The target is the TIGR01244 family phosphatase from Thiopseudomonas alkaliphila.

Target sequence: MDIKKISDSFSVVAQLQASDLEAVKAAGFKTLINNRPDAEDEGQPLNDDIAKKAAELDLVFYYLPVISGQVTDEAAAEFEKILAKVEAPVLAFCRSGNRCLCLWSLVNASQNKKPFAELQATAQQAGFDLTNLQARIEQRAGHA

Starting minibinder sequence: SRYTEDEEELLDILENQFVNPVLTEELYERLERDLIRFFRERGKVRNPERRVREAIERFRRTGDQREFFRILRRFLQ

Folding the sequences together gives this model.
Amino acid sequence: MDIKKISDSFSVVAQLQASDLEAVKAAGFKTLINNRPDAEDEGQPLNDDIAKKAAELDLVFYYLPVISGQVTDEAAAEFEKILAKVEAPVLAFCRSGNRCLCLWSLVNASQNKKPFAELQATAQQAGFDLTNLQARIEQRAGHA
Amino acid sequence: SRYTEDEEELLDILENQFVNPVLTEELYERLERDLIRFFRERGKVRNPERRVREAIERFRRTGDQREFFRILRRFLQ
């Protein structure tokens, strides 16, 4: 389990198993978000099994499935609503963490008006590349 | 994991490209460049430029991400 810190309040990780959640709790996370639709891959853990383990550990849990190729503005708005009402630190997962980071970056671009270069530097330190999202990030941050 | 390390890297490339609901010509060009580099580095498929371009052309017609991944996986075999 290789958790990638994005900010003091938000981290991403690749697909979790239910058995990983004890380590997630012990690391201090308060909220867990699953952005990976069930049945994306054979042998993938079911969302309901992870949700059950999260409840046993008193982790706040949200299921917001985002289909690959469907990181829409609507999905970002739903992600923003979840982030606004949950206790940090938040851990989000999908297959690799990439969709989670893309959602967070779109929300952050709108809320904090951060320039693309700052978000990209943060992403690159975590092993990700936001280049394909640059135009959407700049529109949200630059606005005019 | 049911995928090899190379197959996982391939999925990473595709997932990064498919983050947007609508792909621009610039994004397709970047995808082509990234895939050609990926397959050249592994050296398992002949004429990776032609093979990748044909796979992308088919994907543009079908929109079928699962088929696209399946076609590209064969280049690693």

All structures here are computer models of binder and target, and every binding outcome is predicted from them, not measured.

The binder's Arg2, in the opening loop, forms salt bridges with the target's Asp41 and Glu42, while Leu11, in helix 1, rests against target Arg95. Could changing Arg2 to Ala and Leu11 to Glu tighten the predicted hold?

Result: No, the predicted hold is far looser, and the starting design remains the incumbent, the best so far. The mutant has no reliable placement on the target. Losing the charge pairing or the nonpolar contact could each be responsible.

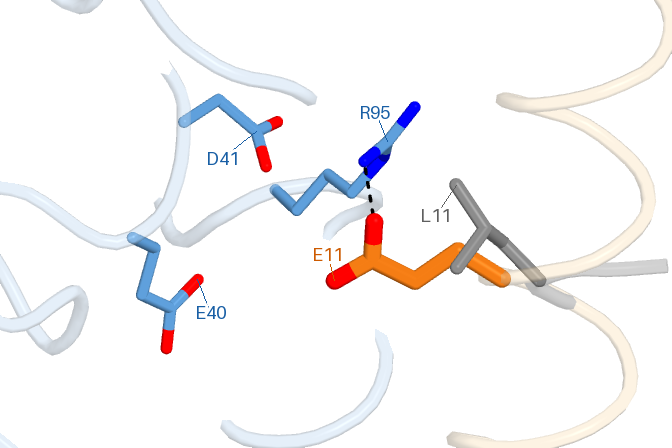
Leu11 to Glu beside target Glu40, Asp41 and Arg95, with the old side chain gray, the new one orange and target residues blue. These views use one predicted model apiece and draw its polar contacts as dashes; the description keeps to bonds found in a majority of the models.

In binder helix 1, Glu15 pairs with target Arg95 and Arg99, hydrogen-bonds to Ser96 and lies against Asn98. Nearby Gln17 grazes target Asn132. Is a colleague right to expect poorer binding from Glu15 to Arg with Gln17 to Glu?

Result: Yes, predicted binding is much poorer. The model cannot place this mutant with confidence. A positive side chain facing the target's arginines is probably repelled, though the change at 17 may contribute.

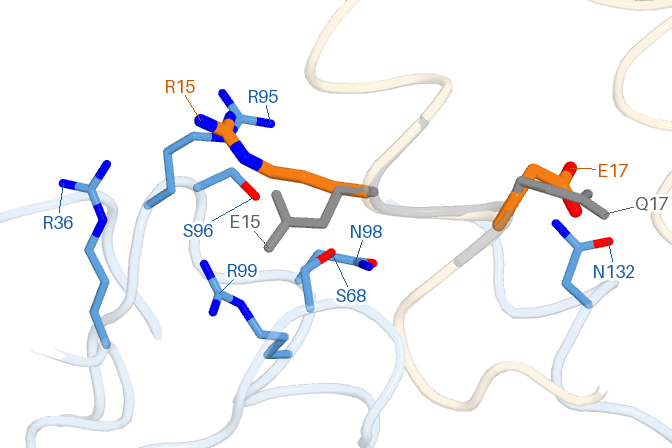
Glu15 to Arg and Gln17 to Glu, laid onto the earlier design's pose near target Arg95, Ser96, Arg99 and Asn132.

The binder's Pro21, in the loop after helix 1, sits against target Thr72, and Leu27, in helix 2, against target Asn132. Is the binder predicted to bind better with Pro21 to Asp and Leu27 to Asn?

Result: No, it is predicted to do far worse, with no dependable bound arrangement. Proline restricts the backbone, so its removal may unsettle the loop, but the changes are not tested separately.

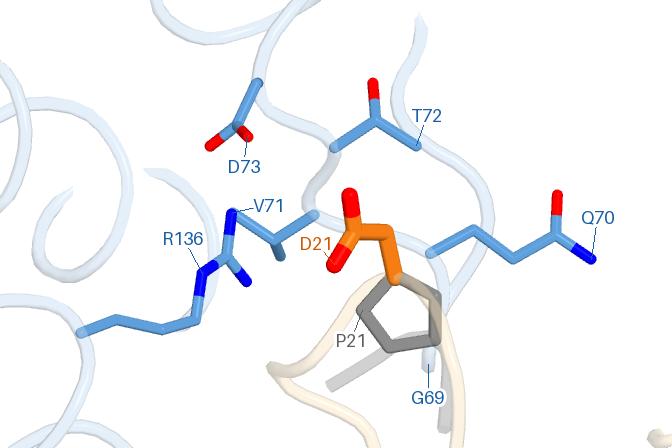
Pro21 to Asp near target Gln70, Val71 and Thr72.

Binder Glu15 reaches the target's Arg95 and Arg99, and Phe18, in the loop, bonds backbone to backbone with target Gly69. Does Glu15 to Asp with Phe18 to Met reduce predicted affinity?

Result: No, predicted affinity seems steady, and the incumbent stays. Asp15 keeps the Arg95 salt bridge and now hydrogen-bonds to target Ser68 and Asn98, though it drops Arg99 and Ser96. Met18 retains the Gly69 bond. Preserving the charge at 15 and the hydrophobic character at 18 appears sufficient here.

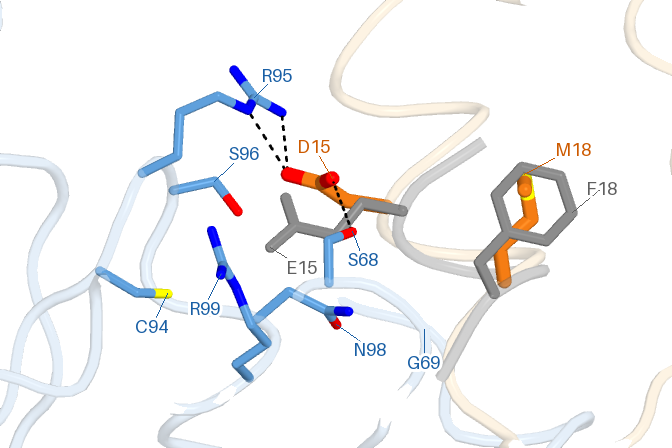
Glu15 to Asp and Phe18 to Met near target Ser68, Gly69, Arg95 and Asn98.

The binder's loop residue Asn20 hydrogen-bonds to target Arg136 and the backbone of Asn132, while Glu15 pairs with the arginines around Ser96. Could Glu15 to Gln with Asn20 to Gln give a tighter modeled hold?

Result: No, the modeled hold is much looser, and the binding position is uncertain. Glutamine has glutamate's shape but cannot form salt bridges, and at 20 its extra length may misalign the hydrogen bonds.

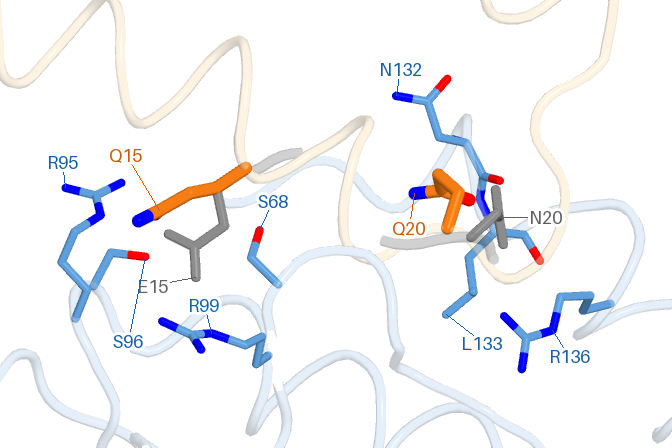
Glu15 to Gln and Asn20 to Gln, laid onto the earlier design's pose near target Arg95, Arg99, Asn132 and Arg136.

Binder Gln17 brushes target Asn132, and Leu27 leans on that same residue. Should we expect poorer binding from Gln17 to Phe with Leu27 to Tyr?

Result: No, predicted binding is stronger, and this mutant becomes the incumbent. Tyr27 keeps the packing and adds a hydrogen bond to the Asn132 backbone, whereas Phe17 makes only glancing contact. The new bond may help, but the gain belongs to the pair.

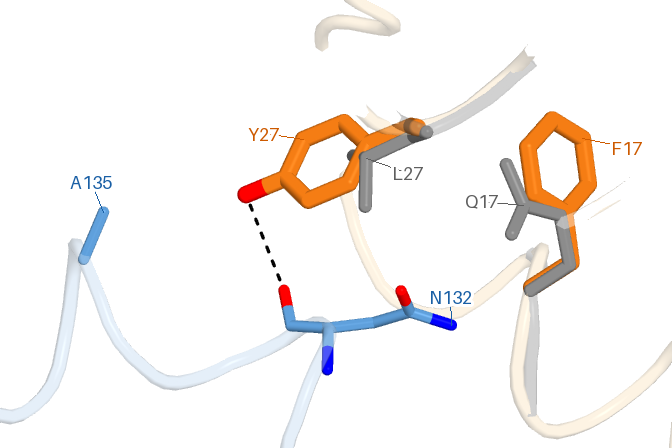
Leu27 to Tyr and Gln17 to Phe near target Asn132 and Ala135.

In the incumbent, Leu11 only skims target Arg95, and Asn16, in helix 1, bonds through its backbone to target Asn132. Is predicted binding better with Leu11 to Phe and Asn16 to His?

Result: No, the prediction is far worse. His16 keeps the Asn132 bond and gains contact with target Asp129, but Phe11 finds no lasting partner. Binder Arg2 loses its bridge to Asp41, and Val19 leaves target Val71. The bulkier rings may shift how helix 1 sits.

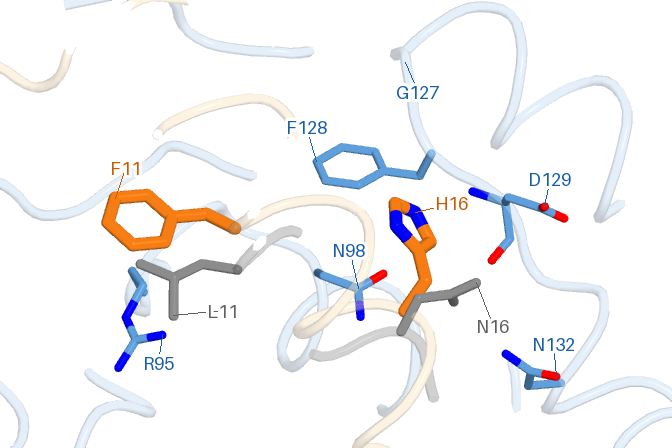
Asn16 to His and Leu11 to Phe near target Arg95, Asp129 and Asn132.

Binder Gln65, in helix 4, lightly touches target Ser68 and Gly69, much as Leu11 touches Arg95. Does Leu11 to Glu with Gln65 to Asn lower predicted affinity?

Result: Yes, predicted affinity falls sharply, and no convincing complex emerges. Such light contacts do not explain the loss. Glu11 has now appeared in both mutants that alter Leu11 to an acid without benefit, perhaps because it crowds the binder's acidic Glu8, Asp12 and Glu15.

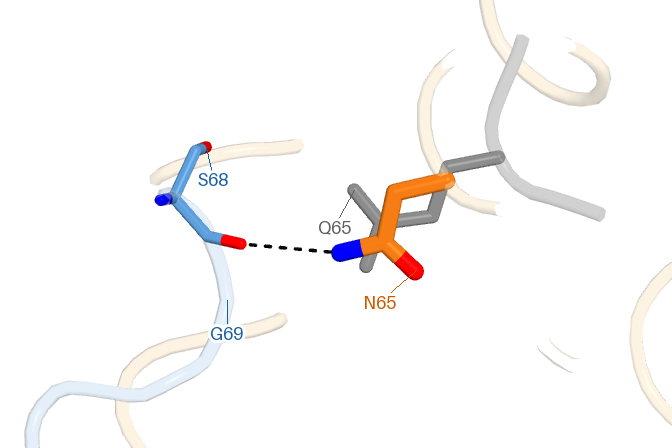
Gln65 to Asn beside target Ser68 and Gly69.

In the binder's opening loop, Arg2 forms a salt bridge with target Asp41, and Tyr3 lies against it. Could Arg2 to Tyr with Tyr3 to Phe tighten the predicted hold?

Result: No, the predicted hold is looser. Phe3 keeps its packing, but Tyr2 merely grazes target Glu42, and binder Val19 loses its backbone bond with Val71. A neutral ring probably serves this acidic patch less well than a positive charge.

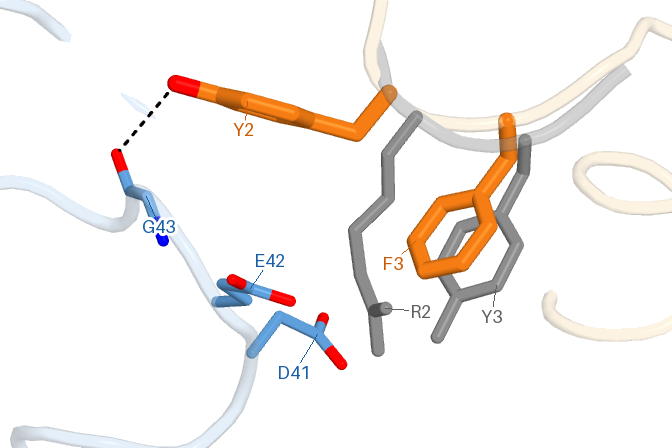
Arg2 to Tyr and Tyr3 to Phe near target Asp41, Glu42 and Gly43.

Binder Arg2 pairs with target Asp41, and Asn20 links target Asn132 and Arg136. Is a colleague right to predict poorer binding for Arg2 to Tyr with Asn20 to Gln?

Result: Yes, predicted binding is far poorer. Tyr2 rests on Glu42 without a salt bridge, and Gln20 holds Asn132 but releases Arg136. Binder Val19 and Pro21 gain contact with Arg136 while losing the Val71 backbone bond and Thr72 packing, respectively. This suggests that the longer amide displaces the loop.

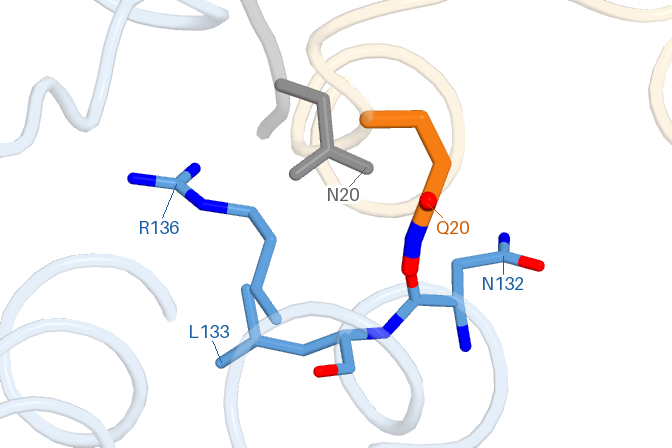
Asn20 to Gln near target Asn132, Leu133 and Arg136.

The binder's Glu15 bridges target Arg95 and Arg99, and Tyr27 bonds to the backbone of target Asn132. Does the model favor Glu15 to Gln with Tyr27 to Trp?

Result: No, predicted binding is far worse, and the mutant cannot be positioned reliably. Tryptophan lacks tyrosine's hydroxyl, but the repeated loss with Gln15 makes the missing charge the likelier cause.

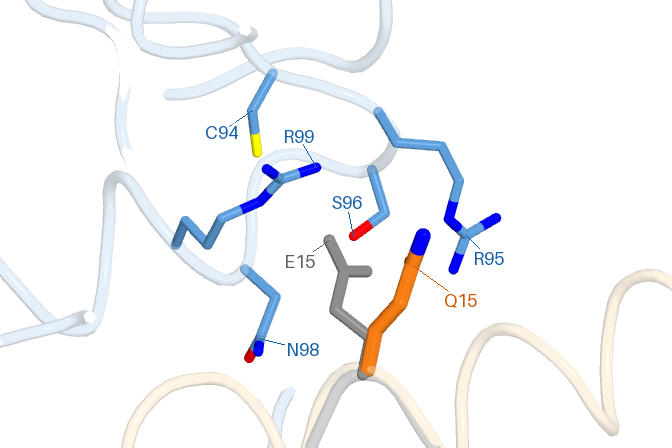
Glu15 to Gln, laid onto the earlier design's pose near target Arg95, Ser96, Asn98 and Arg99.

Binder Leu11 lies at the edge of target Arg95, and Pro21 presses against target Thr72. Does Leu11 to Gln with Pro21 to Thr reduce predicted affinity?

Result: Yes, predicted affinity drops greatly, with no trustworthy docking. Both changes replace nonpolar residues with polar ones. Leucine's shape and proline's stiffness may matter more than their modest contacts suggest.

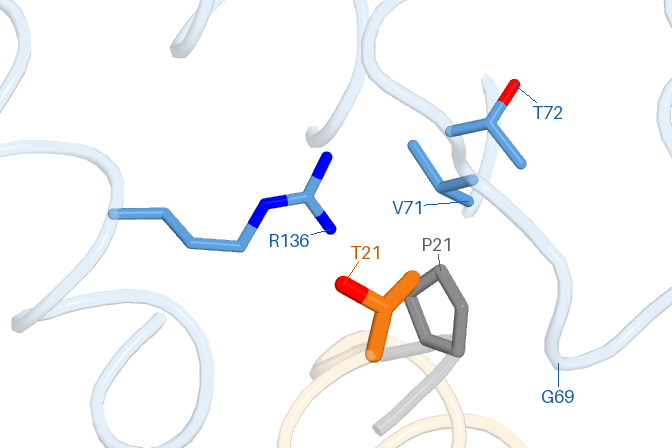
Pro21 to Thr near target Val71, Thr72 and Arg136.

Arg30, in binder helix 2, hydrogen-bonds to target Asn132, while Gln65 brushes target Ser68 and Gly69. Could Arg30 to Asp with Gln65 to Tyr give a tighter modeled hold?

Result: No, the modeled hold is far looser. Asp30 makes no consistent contact, and Tyr65 just grazes Ser68. Binder Val19 gains packing on Asn132 and Leu133, but Tyr27 loses its hydrogen bond and Arg2 its salt bridge. Aspartate is probably too short to stand in for arginine here.

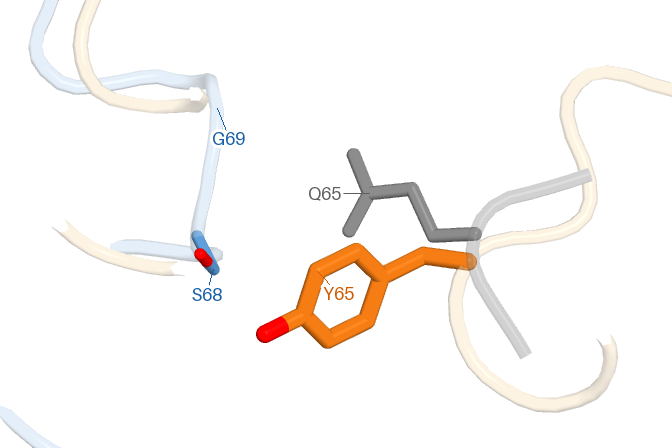
Gln65 to Tyr beside target Ser68 and Gly69.

Binder Glu15 pairs with target Arg95 and Arg99, and Arg30 reaches target Asn132. Should we expect poorer binding from Glu15 to Gln with Arg30 to Lys?

Result: Yes, predicted binding is much poorer, and the model settles on no clear arrangement. Gln15 has now fared this way alongside different partner changes, which points to a need for negative charge and leaves Lys30 hard to judge.

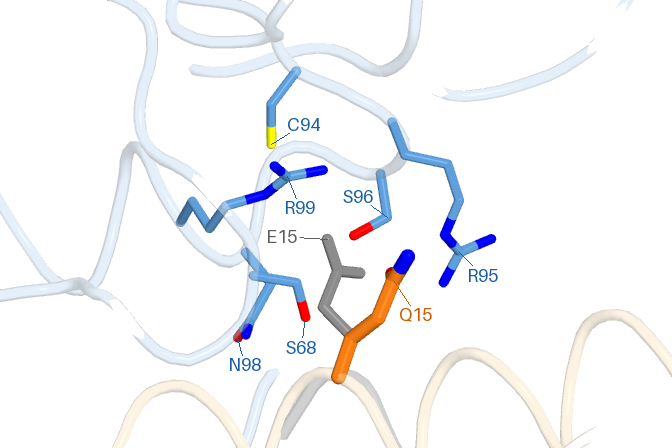
Glu15 to Gln, laid onto the earlier design's pose near target Ser68, Arg95, Ser96 and Arg99.

The binder's Tyr27 lies against target Asn132 and bonds to its backbone, while Pro48, in helix 3, has no regular target contact. Is predicted binding better with Tyr27 to Asp and Pro48 to Ala?

Result: Yes, the prediction is better, and this mutant becomes the incumbent, with Phe17 retained. Asp27 scarcely meets Asn132, and Ala48 stays off the target. Elsewhere, binder Arg2 gains packing on Glu42 and Pro21 on Val71. The changed residues' contacts do not explain the gain, but the tyrosine's bond is evidently dispensable.

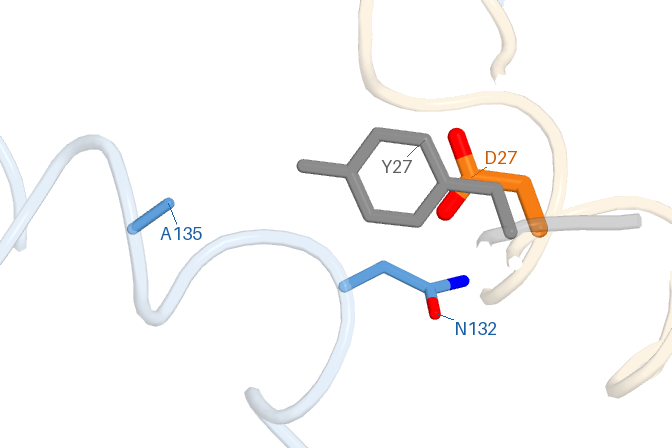
Tyr27 to Asp near target Asn132 and Ala135.

Binder Phe18 now rests on target Ser68 and bonds to the Gly69 backbone, while Arg66, in helix 4, bonds to the backbone of target Ala39 and Glu40. Does Phe18 to Arg with Arg66 to Val lower predicted affinity?

Result: Yes, predicted affinity decreases steeply. Arg18 loses the Gly69 bond and only skims that target loop, Val66 has no stable contact, and binder Gln65 loses its bond to Ser68. Valine's side chain cannot donate hydrogen bonds, and a charge at 18 may disturb the binder's loop.

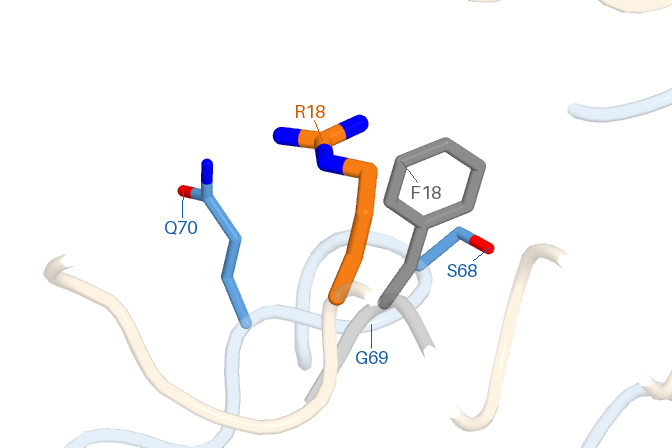
Phe18 to Arg near target Ser68, Gly69 and Gln70.

The incumbent's Arg2 forms a salt bridge with target Glu42, and Phe18 contacts target Ser68 and Gly69. Could Arg2 to Phe with Phe18 to Asp tighten the predicted hold?

Result: No, the predicted hold is much looser. Phe2 touches Glu42 without pairing charges, and Asp18 keeps the Gly69 bond but leaves Ser68. Binder Val19 also loses its packing on Val71. Since methionine was tolerated, position 18 may prefer a hydrophobic side chain, although the lost charge at 2 could also be responsible.

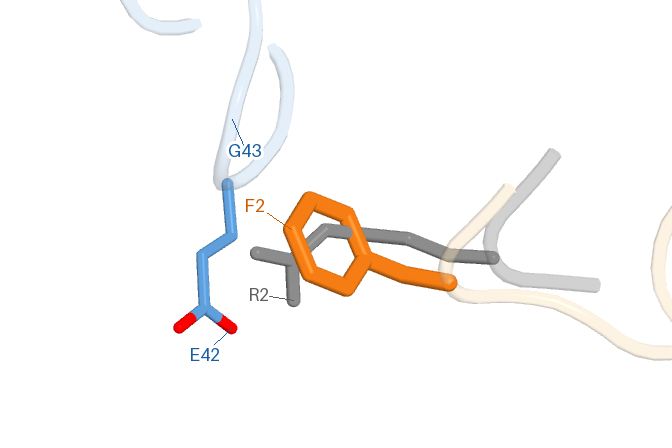
Arg2 to Phe beside target Glu42 and Gly43.

Binder Val19, in the loop, nestles against target Val71 and Cys102 and bonds backbone to backbone with Gln70 and Val71. Arg2 pairs with target Glu42. Is a colleague right to expect poorer binding from Arg2 to Ala with Val19 to Leu?

Result: Yes, predicted binding is far poorer. Ala2 hardly reaches the acidic patch. Leu19 adds contacts with target Leu133 and Arg136 but gives up the backbone pairing, and binder Glu15 trades Ser96 for Ser68 and Asn98 as hydrogen-bond partners. The larger side chain may push the loop out of register, compounding the lost salt bridge.

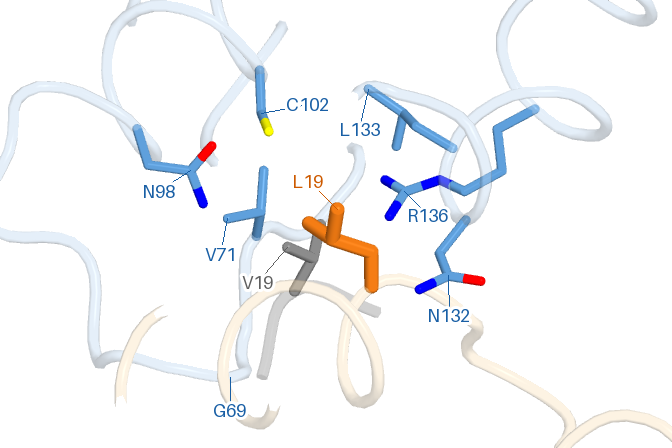
Val19 to Leu among target Val71, Cys102, Leu133 and Arg136.

Binder Glu15 bridges target Arg95 and Arg99 and bonds to Ser96 and Asn98, while Asn47, in a loop, has no lasting target contact. Is predicted binding better with Glu15 to Asp and Asn47 to Gly?

Result: Yes, the prediction is better, and this mutant becomes the incumbent. Asp15 keeps Arg95, Ser96 and Asn98 but gives up Arg99, and Gly47 stays off the target. The contacts offer no clear reason for the gain. Asp15 brought no improvement alongside Met18, so Gly47 or the changes adopted since may matter.

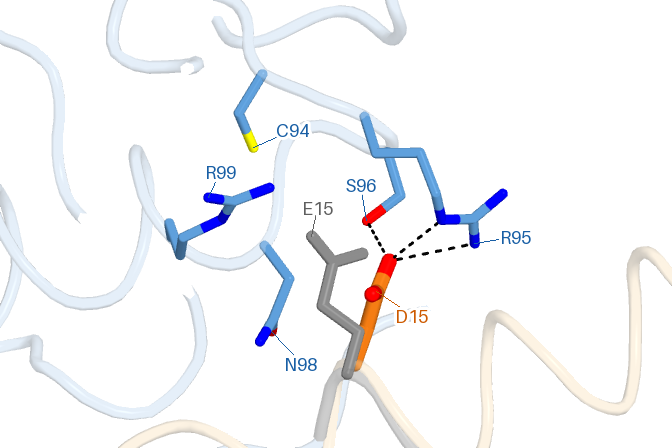
Glu15 to Asp near target Arg95, Ser96, Asn98 and Arg99.

This mutant is the overall best, with a confidently modeled interface and far better predicted binding than the start. It carries Glu15 to Asp, Gln17 to Phe, Leu27 to Asp, Asn47 to Gly and Pro48 to Ala.

Final sequence: SRYTEDEEELLDILDNFFVNPVLTEEDYERLERDLIRFFRERGKVRGAERRVREAIERFRRTGDQREFFRILRRFLQ

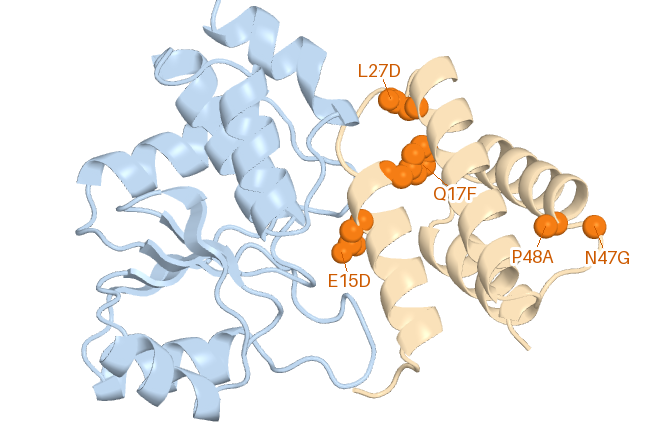
The whole final complex, with the target pale blue, the binder pale orange and side chains that differ from the start as orange spheres.

Because changes came in pairs, the lessons for single positions are inferences. Most clearly, the predictions favor an acid at binder position 15, joining Glu8 and Asp12 around target Arg95. Aspartate or glutamate serves, while glutamine and arginine are best avoided. They also favor keeping Leu11 beside Arg95, and positive Arg2, alongside Tyr3, at the target's acidic Asp41 and Glu42.

In the binder's central loop, the predictions favor a hydrophobic, uncharged residue at 18, compact Val19 against target Val71 and Cys102, short Asn20 between Asn132 and Arg136, and rigid Pro21 by Thr72. Mutants that disturb this loop's backbone pairing with target Gly69 to Val71 fare poorly, even when they add contacts elsewhere.

Around the edges, the predictions favor retaining Asn16 and Arg30 at target Asn132, Gln65 at Ser68 and Arg66 at the Glu40 backbone, though the evidence is thinner. Positions 17, 27, 47 and 48 leave more room for change, provided the charge pairing and the loop's fit are preserved.